# Mutating a minibinder against a Nocardia nitroreductase

The target was a deazaflavin-dependent nitroreductase from Nocardia asteroides: MSANQSKNSHGGFSRWMQHRMNARMNRKIRGGNGTFMGMDVLILNTVGRRSGAPRQTPISWFPGDDGTYLLVASGGKNGHPDWHLNLMGHPEQATIELPGEAPRPVTPRVLTGAERATAWESITSAQPRYGKYQAKSEHEYAVVSLSAR

The starting design was a 94-residue minibinder: SVDIAEEARAFLKNLFSPRNLRRFLRFLEEEAAEDGDDLPDEVREVLEELRRAARSGSSSSASDEELLRVLARGFLYWFDMNQLDSDDDDDDDD

The two are predicted to dock like this:
């Protein structure tokens, strides 16, 4: 077990708070409430890339082409949040839950080139702060399209 | 980034009047009670500092500034960026 994160950064509190806020948001979404501060939110169900353990992550989403759901892989170590790594590591086990609905399988696809550029413009037009965050990041945020199966 | 942290701190200062800070602390206390004995010591320490800050009002102590930075980082990343990672390993490893 590594203790290199035992510093006085309050990292453990931040993670605890995130887990608790995620659990509360998941309960709200499952109860039929999928809006948070003007953003649409769904639950992304993945399995841990290494552990295989189930993970349930509330994530804001944006409408994509042909009824797809766009997610932005912002934050995270080296520009990749854990949910993105889990999703790419085990894409066949990914599902989403829309407000009050049962889990539905999805196929993820990372957008590239002009398709990503068009999606990014739409996302930043809807939520300009994503452009601001990207400008300060050393890593380009992945845009992931989810297609229901 | 340093600029994101400063924006988050300013945002939380505008949100956390003494009334709103007490409401948020109550939410955290309820969540902590559900963890019981599993509550990490670091979380317990931060909650005590938040209780102190909520009682003292607009103190400018270095401890209060650090707590606002911790809250701002966790809240802003959760709210604006969907999911936060830390430098710690969150997946089961070993």
């Amino acid at each position: 077990m590594s203790a290199n994160q035992s510093k006085n950064s309050h990292g453990g509190f931040s993670r605890w708070m995130q887990h608790r806020m995620n659990a509360r948001m998941n309960r709200k979404i499952r109860g039929g409430n999928g809006t948070f501060m003007g953003m649409d939110v769904l639950i992304l169900n993945t399995v841990g890339r290494r552990s295989g353990a189930p993970r349930q992550t509330p994530i804001s989403w944006f409408p994509g082409d042909d009824g797809t759901y766009l997610l932005v892989a912002s934050g995270g170590k080296n520009g990749h949040p854990d949910w993105h790594l889990n999703l790419m590591g085990h894409p066949e086990q990914a599902t989403i839950e829309l407000p009050g609905e049962a889990p539905r399988p999805v196929t993820p696809r990372v957008l590239t080139g002009a398709e990503r550029a068009t999606a990014w413009e739409s996302i930043t037009s809807a939520q300009p702060r994503y452009g601001k965050y990207q400008a300060k990041s050393e890593h380009e945020y992945a845009v992931v399209s989810l297609s229901a199966r | 980034s340093v600029d994101i942290a400063e924006e988050a701190r300013a945002f939380l200062k505008n949100l956390f009047s003494p009334r709103n800070l007490r409401r948020f602390l109550r939410f955290l206390e309820e969540e902590a009670a559900e963890d019981g004995d599993d509550l990490p010591d670091e979380v317990r320490e931060v909650l005590e500092e938040l209780r102190r800050a909520a009682r003292s009002g607009s103190s400018s102590s270095a401890s209060d500034e650090e707590l606002l930075r911790v809250l701002a980082r966790g809240f802003l990343y959760w709210f604006d960026m969907n999911q936060l990672d830390s430098d710690d390993d969150d997946d089961d490893d070993d």

The site included a target helix bearing Phe13, Trp16, Met17 and Met21, a loop bearing Phe36 and Met37, and a more polar region around Ser74, Arg129 and Tyr133. The binder's second and third helices lay against that target helix, while its fourth ran from there toward the loop and the polar region, ending in an acidic tail.

All structures and effects on binding described here were predicted by computer, not measured. Each variant was compared with the parent, the best design up to that point.

## 1. D85H

Binder Asp85 packed against target Pro81 and Asp82 and hydrogen-bonded to the Asp82 backbone, despite their like charges. With D85H, the complex was predicted to be more loosely bound. The variant could not be placed with confidence. Losing the hydrogen bond may have outweighed any relief of repulsion in this setting.

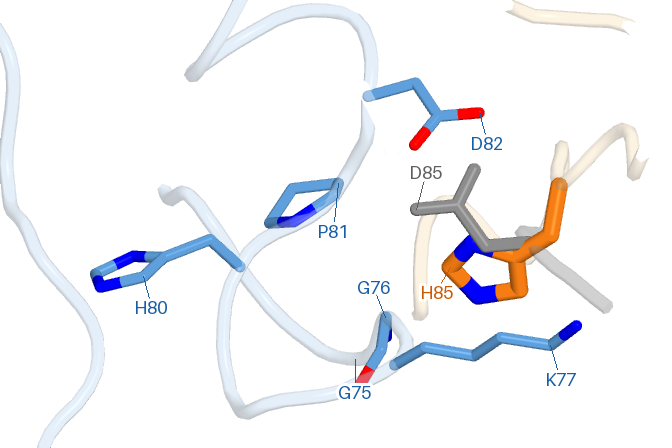
D85H near target Pro81 and Asp82, with the old side chain gray, the new one orange and target residues blue. Each close-up shows one of several predicted models, with close polar atoms joined by dashes; the text goes by what most predictions agree on, which may be fewer bonds.

## 2. L71V/W78H/D92T

Binder Leu71 rested on target Phe13, and Asp92 grazed target Arg50. Binder Trp78 covered target Met21, Met25 and Phe36 and hydrogen-bonded to Asn22. Here the mutations lowered predicted binding, leaving no reliable pose. Shrinking two side chains on hydrophobic surfaces was a plausible cause, though their effects could not be separated.

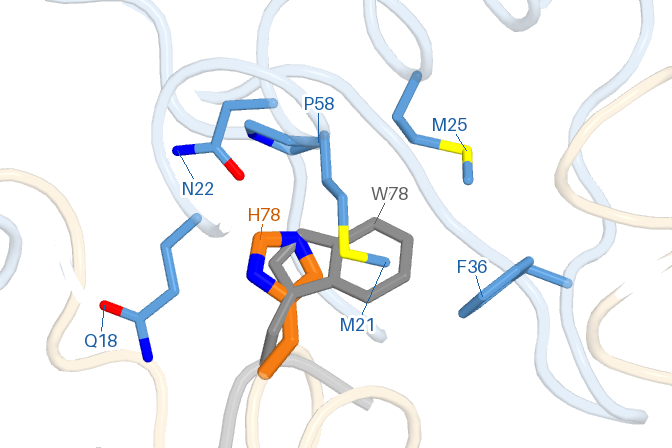
W78H with target Met21, Asn22, Met25 and Phe36.

## 3. R73E

Binder Arg73 only brushed target His10. R73E was essentially neutral for predicted binding. Glu73 was just as peripheral, which probably explained why the charge reversal was tolerated. The pose shifted, bringing binder Leu15 onto target Met37, among other changes, but the parent stayed.

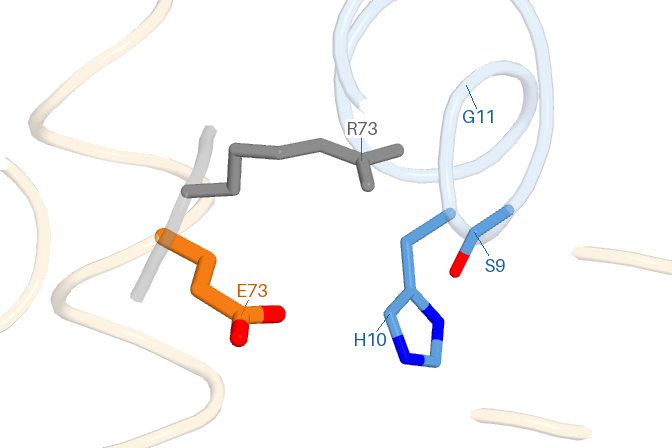
R73E beside target Ser9, His10 and Gly11.

## 4. L28N

Binder Leu28 packed against target Trp16. With L28N, the modelled complex seemed about as tightly bound. Asn28 made only glancing contact with target Phe13, but the pose shifted so that binder Phe24 reached Phe13 and binder Leu76 reached target Met39. Such new packing may have offset the loss.

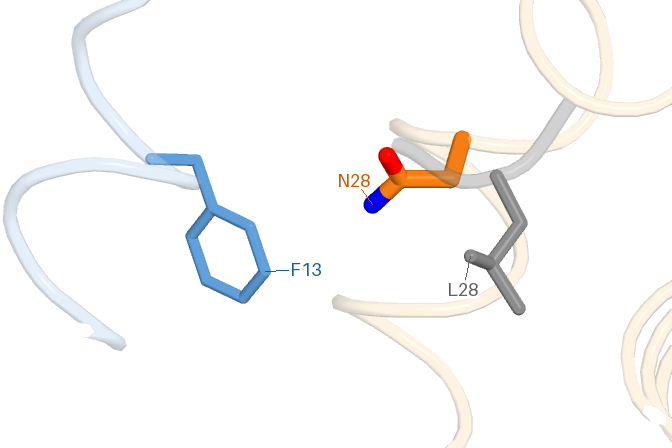
L28N near target Phe13, with the old binder laid onto the new pose.

## 5. A32T

Binder Ala32 also lay against target Trp16. Here A32T kept predicted binding roughly steady. Thr32 had no consistent partner, and in the shifted pose binder Phe79 met target Ile59. The small alanine contact appeared dispensable.

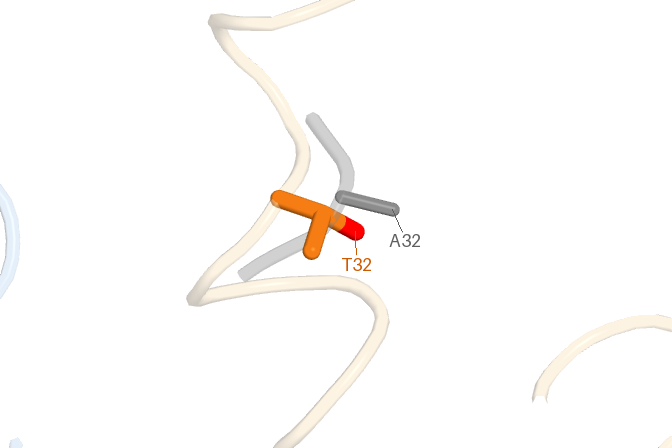
A32T with the old binder laid onto the new pose and no target residue close enough to draw.

## 6. L71R/S86N/D92N

Binder Leu71 sat on target Phe13, whereas Ser86 and Asp92 merely skimmed target Lys77 and Arg50, respectively. The combination was a downgrade to predicted binding, with no dependable pose. Putting a charge in place of a hydrophobic contact was the likeliest cause. Both variants that replaced Leu71 had fared worse, although both also altered Asp92 and another residue.

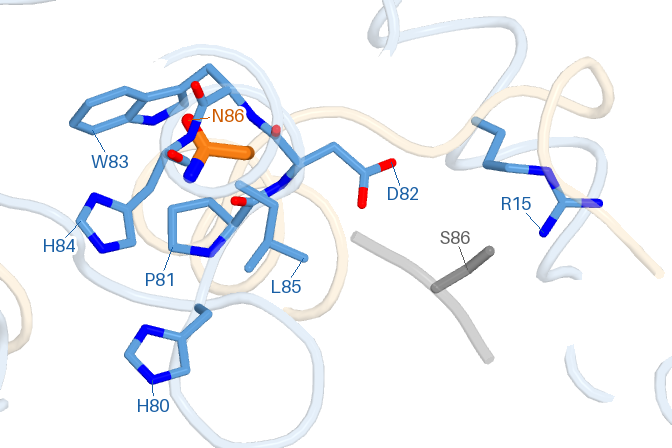
S86N near target Pro81, Asp82 and Trp83, with the variant laid onto the parent's pose.

## 7. E34R/D80R/M81S

Binder Glu34 had no stable contact. Binder Asp80 formed a salt bridge with target Arg129 and a hydrogen bond with Tyr133, and binder Met81 packed against target Ser74 and Tyr133. With E34R/D80R/M81S, the complex was predicted to be far more tightly bound, and this variant became the parent.

The mutated residues' contacts did not explain the gain. Arg80 still packed on target Tyr133 but had no salt bridge, Ser81 made only light contacts, and Arg34 sat near the like charge of target Arg27. The pose shifted, however, giving binder Glu31 a salt bridge to Arg27 and bringing binder Leu67 and Gln83 onto target His10 and Pro81, respectively. The smaller residue at 81 may have let the binder settle, but no mutation was tested alone.

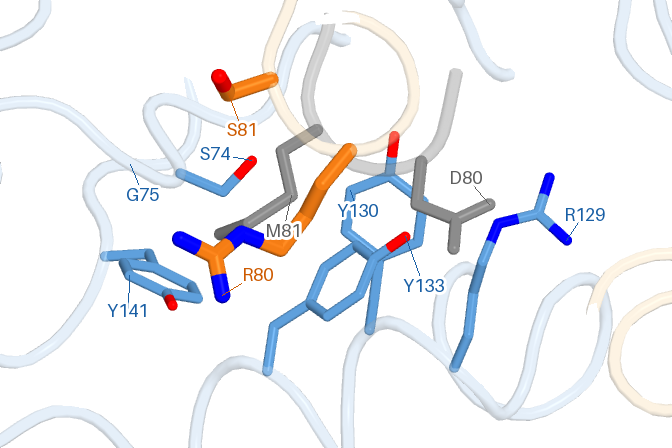
D80R and M81S with target Ser74, Gly75, Arg129 and Tyr133.

## 8. E42L

Binder Glu42 lay against target Gly12, at the start of the target helix. Here E42L sharply lowered predicted binding, and no credible pose remained. Backbone NH groups are exposed at the start of a helix, and Glu42 had hydrogen-bonded to the Gly12 backbone in the starting design. Leucine cannot do that, which may explain the cost.

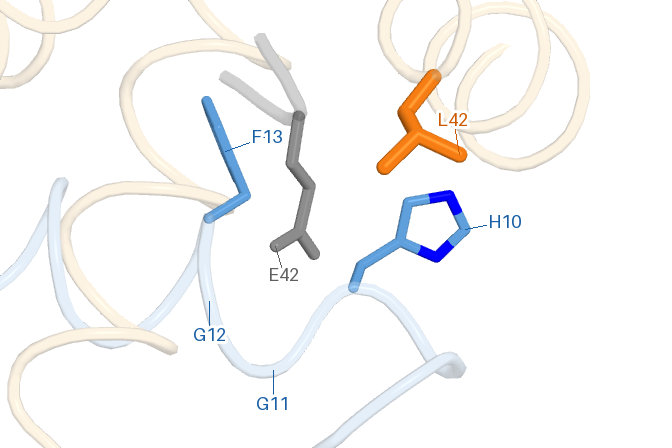
E42L near target His10, Gly11 and Gly12, with the variant laid onto the parent's pose.

## 9. E31Y/G74F/D92T

Binder Glu31 packed on target Trp16 and Arg20 and formed salt bridges with Arg20, Arg24 and Arg27. Binder Gly74 lay lightly against target Ser14, Met17 and Gln18, and binder Asp92 grazed target Arg50. This set was a major downgrade to predicted binding.

The binder adopted a different pose, in which none of the new side chains made more than marginal contact. Tyrosine could not balance the arginine cluster, and a phenylalanine at 74 may have crowded the target helix. Either could have displaced the binder.

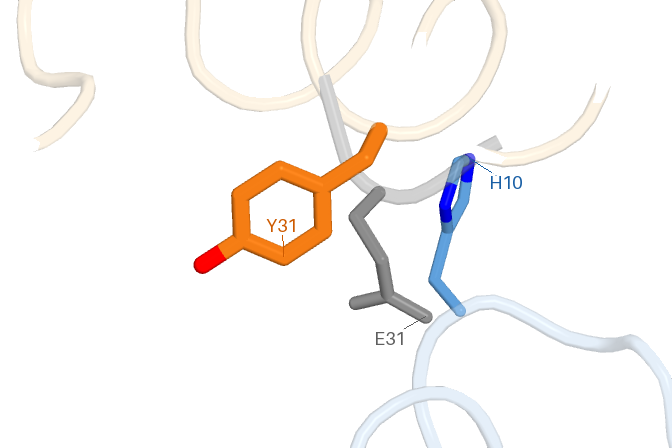
E31Y near target His10, with the old binder laid onto the new pose.

## 10. W78F/L84G/D85H

Binder Trp78 packed against target Gln18, Met21, Met25 and Phe36 and hydrogen-bonded to Asn22. Binder Leu84 touched target Gln18 and His19, and Asp85 now formed a salt bridge with target Arg55. With W78F/L84G/D85H, the modelled complex seemed more tightly bound, and the variant became the parent.

Phe78 kept the hydrophobic packing without the hydrogen bond. In a shifted pose, Gly84 made a backbone-to-backbone hydrogen bond with target Ser74, while His85 hydrogen-bonded to Ser74 and packed on target Tyr133. Binder Glu7 also gained a salt bridge to target Arg129. Glycine's flexibility may have let the loop reach Ser74, though the credit could not be divided. D85H alone had hurt the starting design, so its effect probably depended on its neighbors.

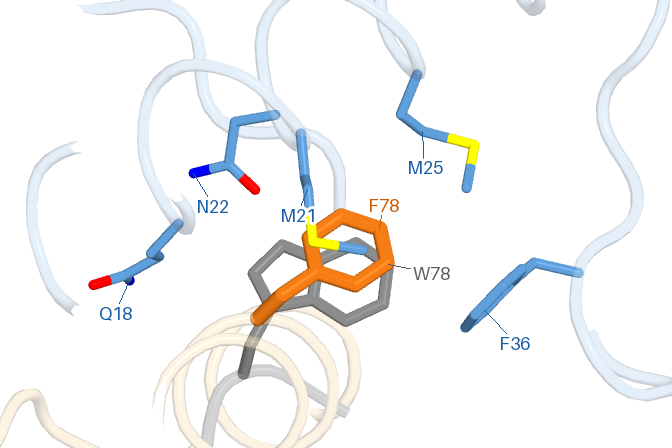
W78F with target Gln18, Met21, Asn22, Met25 and Phe36.

## 11. L47V/R73L/G74R

Binder Leu47 packed on target Phe13 and Arg73 on target Ser14, while binder Gly74 lay close to target Ser14, Met17 and Gln18. Here the mutations greatly lowered predicted binding, and the pose became uncertain. As in variant 9, a large residue had replaced Gly74, suggesting little room there, although lost packing at 47 or 73 could also have contributed.

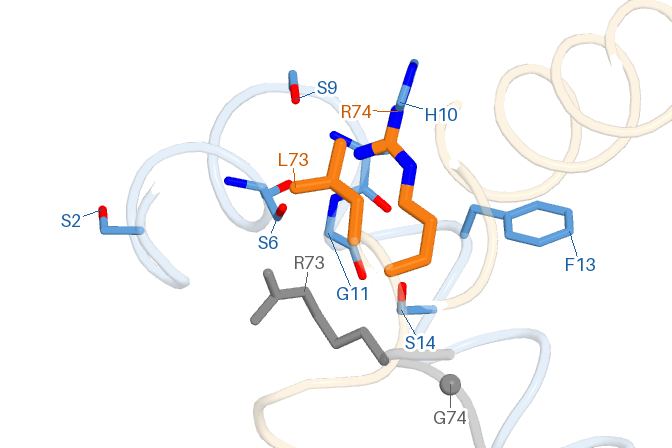
R73L and G74R near target His10, Phe13 and Ser14, with the variant laid onto the parent's pose.

## 12. V46I/H85F/D89E

Binder Val46 touched target His10 and Phe13, His85 engaged target Ser74 and Tyr133, and Asp89 had no regular partner. Together the mutations were a large downgrade to predicted binding.

Ile46 kept only the Phe13 contact, and Glu89 made only faint ones. Phe85 left Ser74 for target Met25, Phe36 and Pro58, and the shifted binder lost the salt bridge from Glu7 to target Arg129. A ring with no hydrogen-bonding atoms had probably drawn the loop away from its polar anchor.

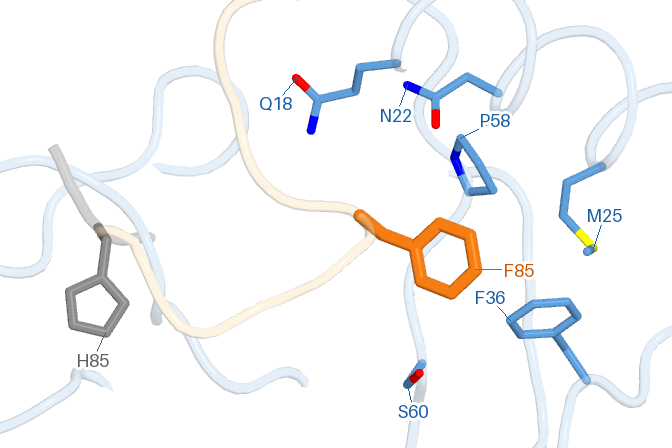
H85F near target Met25, Phe36 and Pro58, with the old binder laid onto the new pose.

## 13. N82L

Binder Asn82 hydrogen-bonded to target Ser60 through both backbone and side chain. With N82L, the complex was predicted to be more tightly bound, and the variant became the parent.

Leu82 kept the backbone-to-backbone bond and packed against target Phe36, Met39 and Pro58. Nearby, binder Phe75 traded target Met17 and Met21 for Phe36 and Met37. Covering this hydrophobic patch was apparently worth more than the amide's hydrogen bonding, and here the gain belonged to a single mutation.

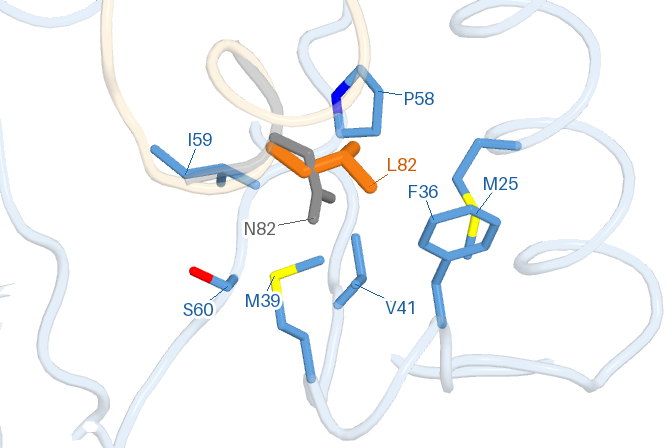
N82L with target Phe36, Met39, Pro58 and Ser60.

## 14. V46I/D88E/D91E

Binder Val46 packed on target His10 and Phe13. In the tail, Asp88 skimmed target Gly76 and Lys77, and Asp91 packed on Lys77. Here the mutations kept predicted binding about level, and the parent stayed.

Ile46 retained Phe13, and Glu91 came close to the like charge of target Asp82. Binder Glu42 lost its hydrogen bonds to the backbone of target Gly11 and Gly12, so those bonds alone may not explain variant 8. The tolerance of V46I also pointed toward H85F as the problem in variant 12.

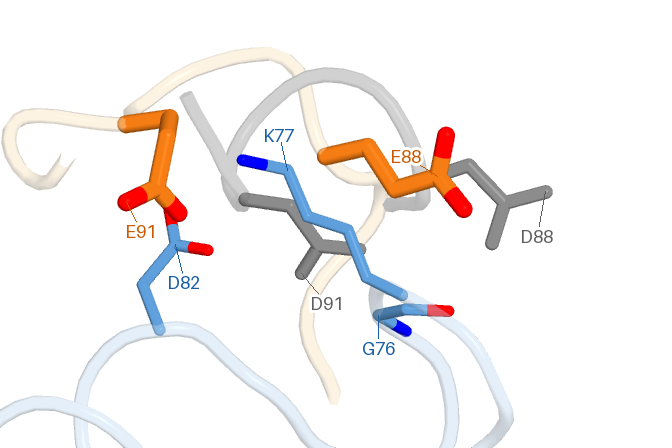
D88E and D91E near target Gly76, Lys77 and Asp82, with the old binder laid onto the new pose.

## 15. S1H/D35E/D93R

Binder Ser1 grazed target Lys136, and the Asp93 backbone hydrogen-bonded to target Arg49. Binder Asp35 hydrogen-bonded to target Trp16 and formed a salt bridge with Arg20. The set was about neutral for predicted binding.

Glu35 preserved both interactions, and His1 packed on Lys136. Arg93 gave up the backbone bond, and binder Asp94 lost its salt bridge to target Arg55, suggesting that these tail contacts counted for little.

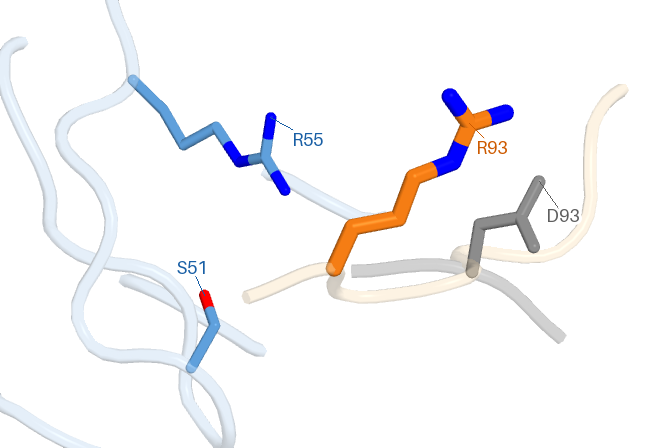
D93R near target Ser51 and Arg55, with the old binder laid onto the new pose.

## 16. E31K/R34E/F79Y

Binder Glu31 packed on target Trp16 and Arg20 and formed a salt bridge with target Arg27, which binder Arg34 also approached. Binder Phe79 lay against target Phe36, Met37 and Met39. With E31K/R34E/F79Y, the complex was predicted to be far more loosely bound, and no trustworthy pose emerged.

Lys31 would have faced a row of arginines, and Tyr79 would have brought a hydroxyl to a hydrophobic surface. As in variant 9, losing the acid at 31 was a likely contributor but was not isolated.

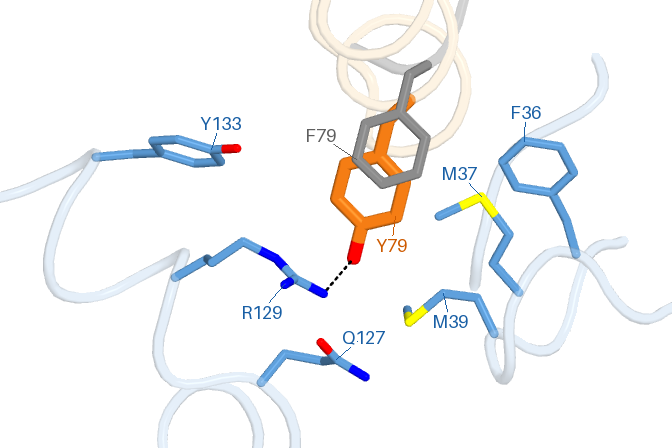
F79Y with target Phe36, Met37 and Met39.

## 17. V70I

Binder Val70 packed on target His10 and Phe13, and its backbone hydrogen-bonded to target Ser14. Here V70I left predicted binding about the same. Ile70 made the same contacts, so the extra carbon seemed to fit without adding anything, and the parent stayed.

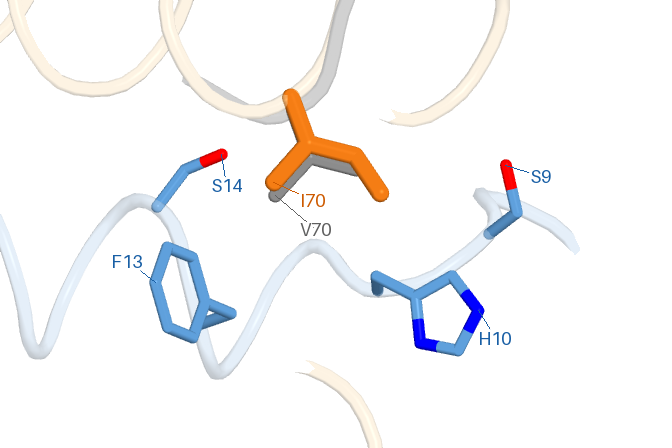
V70I with target His10, Phe13 and Ser14.

## 18. V43L/L47G/Q83M

Binder Val43 packed on target Phe13 and Trp16, and Leu47 on Phe13. Binder Gln83 packed against and hydrogen-bonded to target Tyr130 and Tyr133. These mutations amounted to a severe downgrade to predicted binding.

Gly47 lost contact, Leu43 moved to target Met37, and binder Phe24 and Phe27 lost packing on the target helix as the pose shifted. Met83 touched more residues but lacked the hydrogen bond to Tyr133. Stripping the cover from Phe13, with glycine perhaps also loosening the binder's third helix, was a plausible cause.

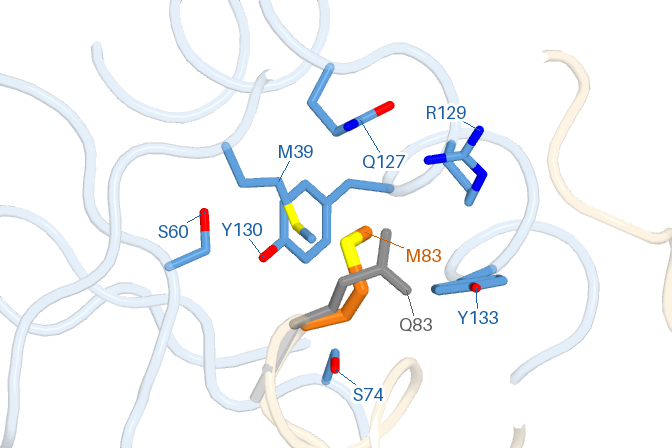
Q83M with target Met39, Arg129, Tyr130 and Tyr133.

## What this target wants from a binder

The best design was variant 13, carrying E34R/W78F/D80R/M81S/N82L/L84G/D85H: SVDIAEEARAFLKNLFSPRNLRRFLRFLEEEAARDGDDLPDEVREVLEELRRAARSGSSSSASDEELLRVLARGFLYFFRSLQGHSDDDDDDDD

Its interface was confidently modelled, and its predicted binding was far better than that of the starting design.

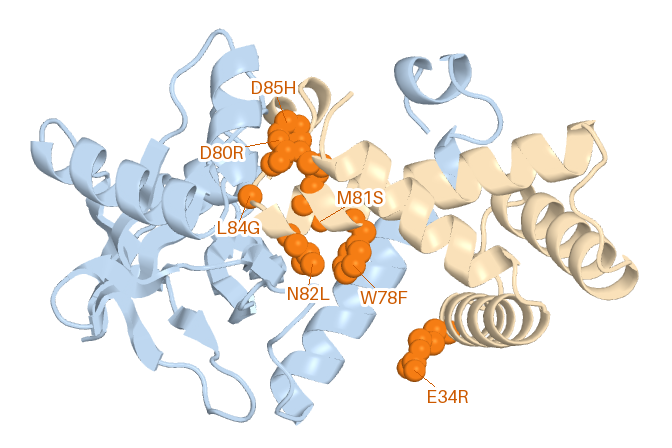
The final complex, with the target pale blue, the binder pale orange and side chains that differ from the start as orange spheres.

The predictions favored hydrophobic cover on two target surfaces. Around target Phe13, binder Val43, Val46, Leu47, Leu50, Val70 and Leu71 supplied aliphatic side chains, with isoleucine tolerated at 46 and 70. Across target Met21, Met25, Phe36, Met37 and Met39, binder Phe75, Phe78, Phe79 and Leu82 supplied the packing, and leucine at 82 was the one improvement shown in isolation.

Around these surfaces, the predictions favored polar partners: acids at binder 31 and 35 facing the target's arginines, glutamate at 42 by the start of the target helix, and glutamine at 83 against target Tyr133. They also favored a small Ser81 and a Gly84–His85 loop bonded to target Ser74, although these arrived in combinations.

The predictions argued against leucine at binder 42 and, less certainly because mutations came together, against bulk at 74, shrinking Leu47 or Leu71, a charge at 71, losing the acid at 31, and phenylalanine at 85. Changes confined to the binder's ends or to light peripheral contacts offered little.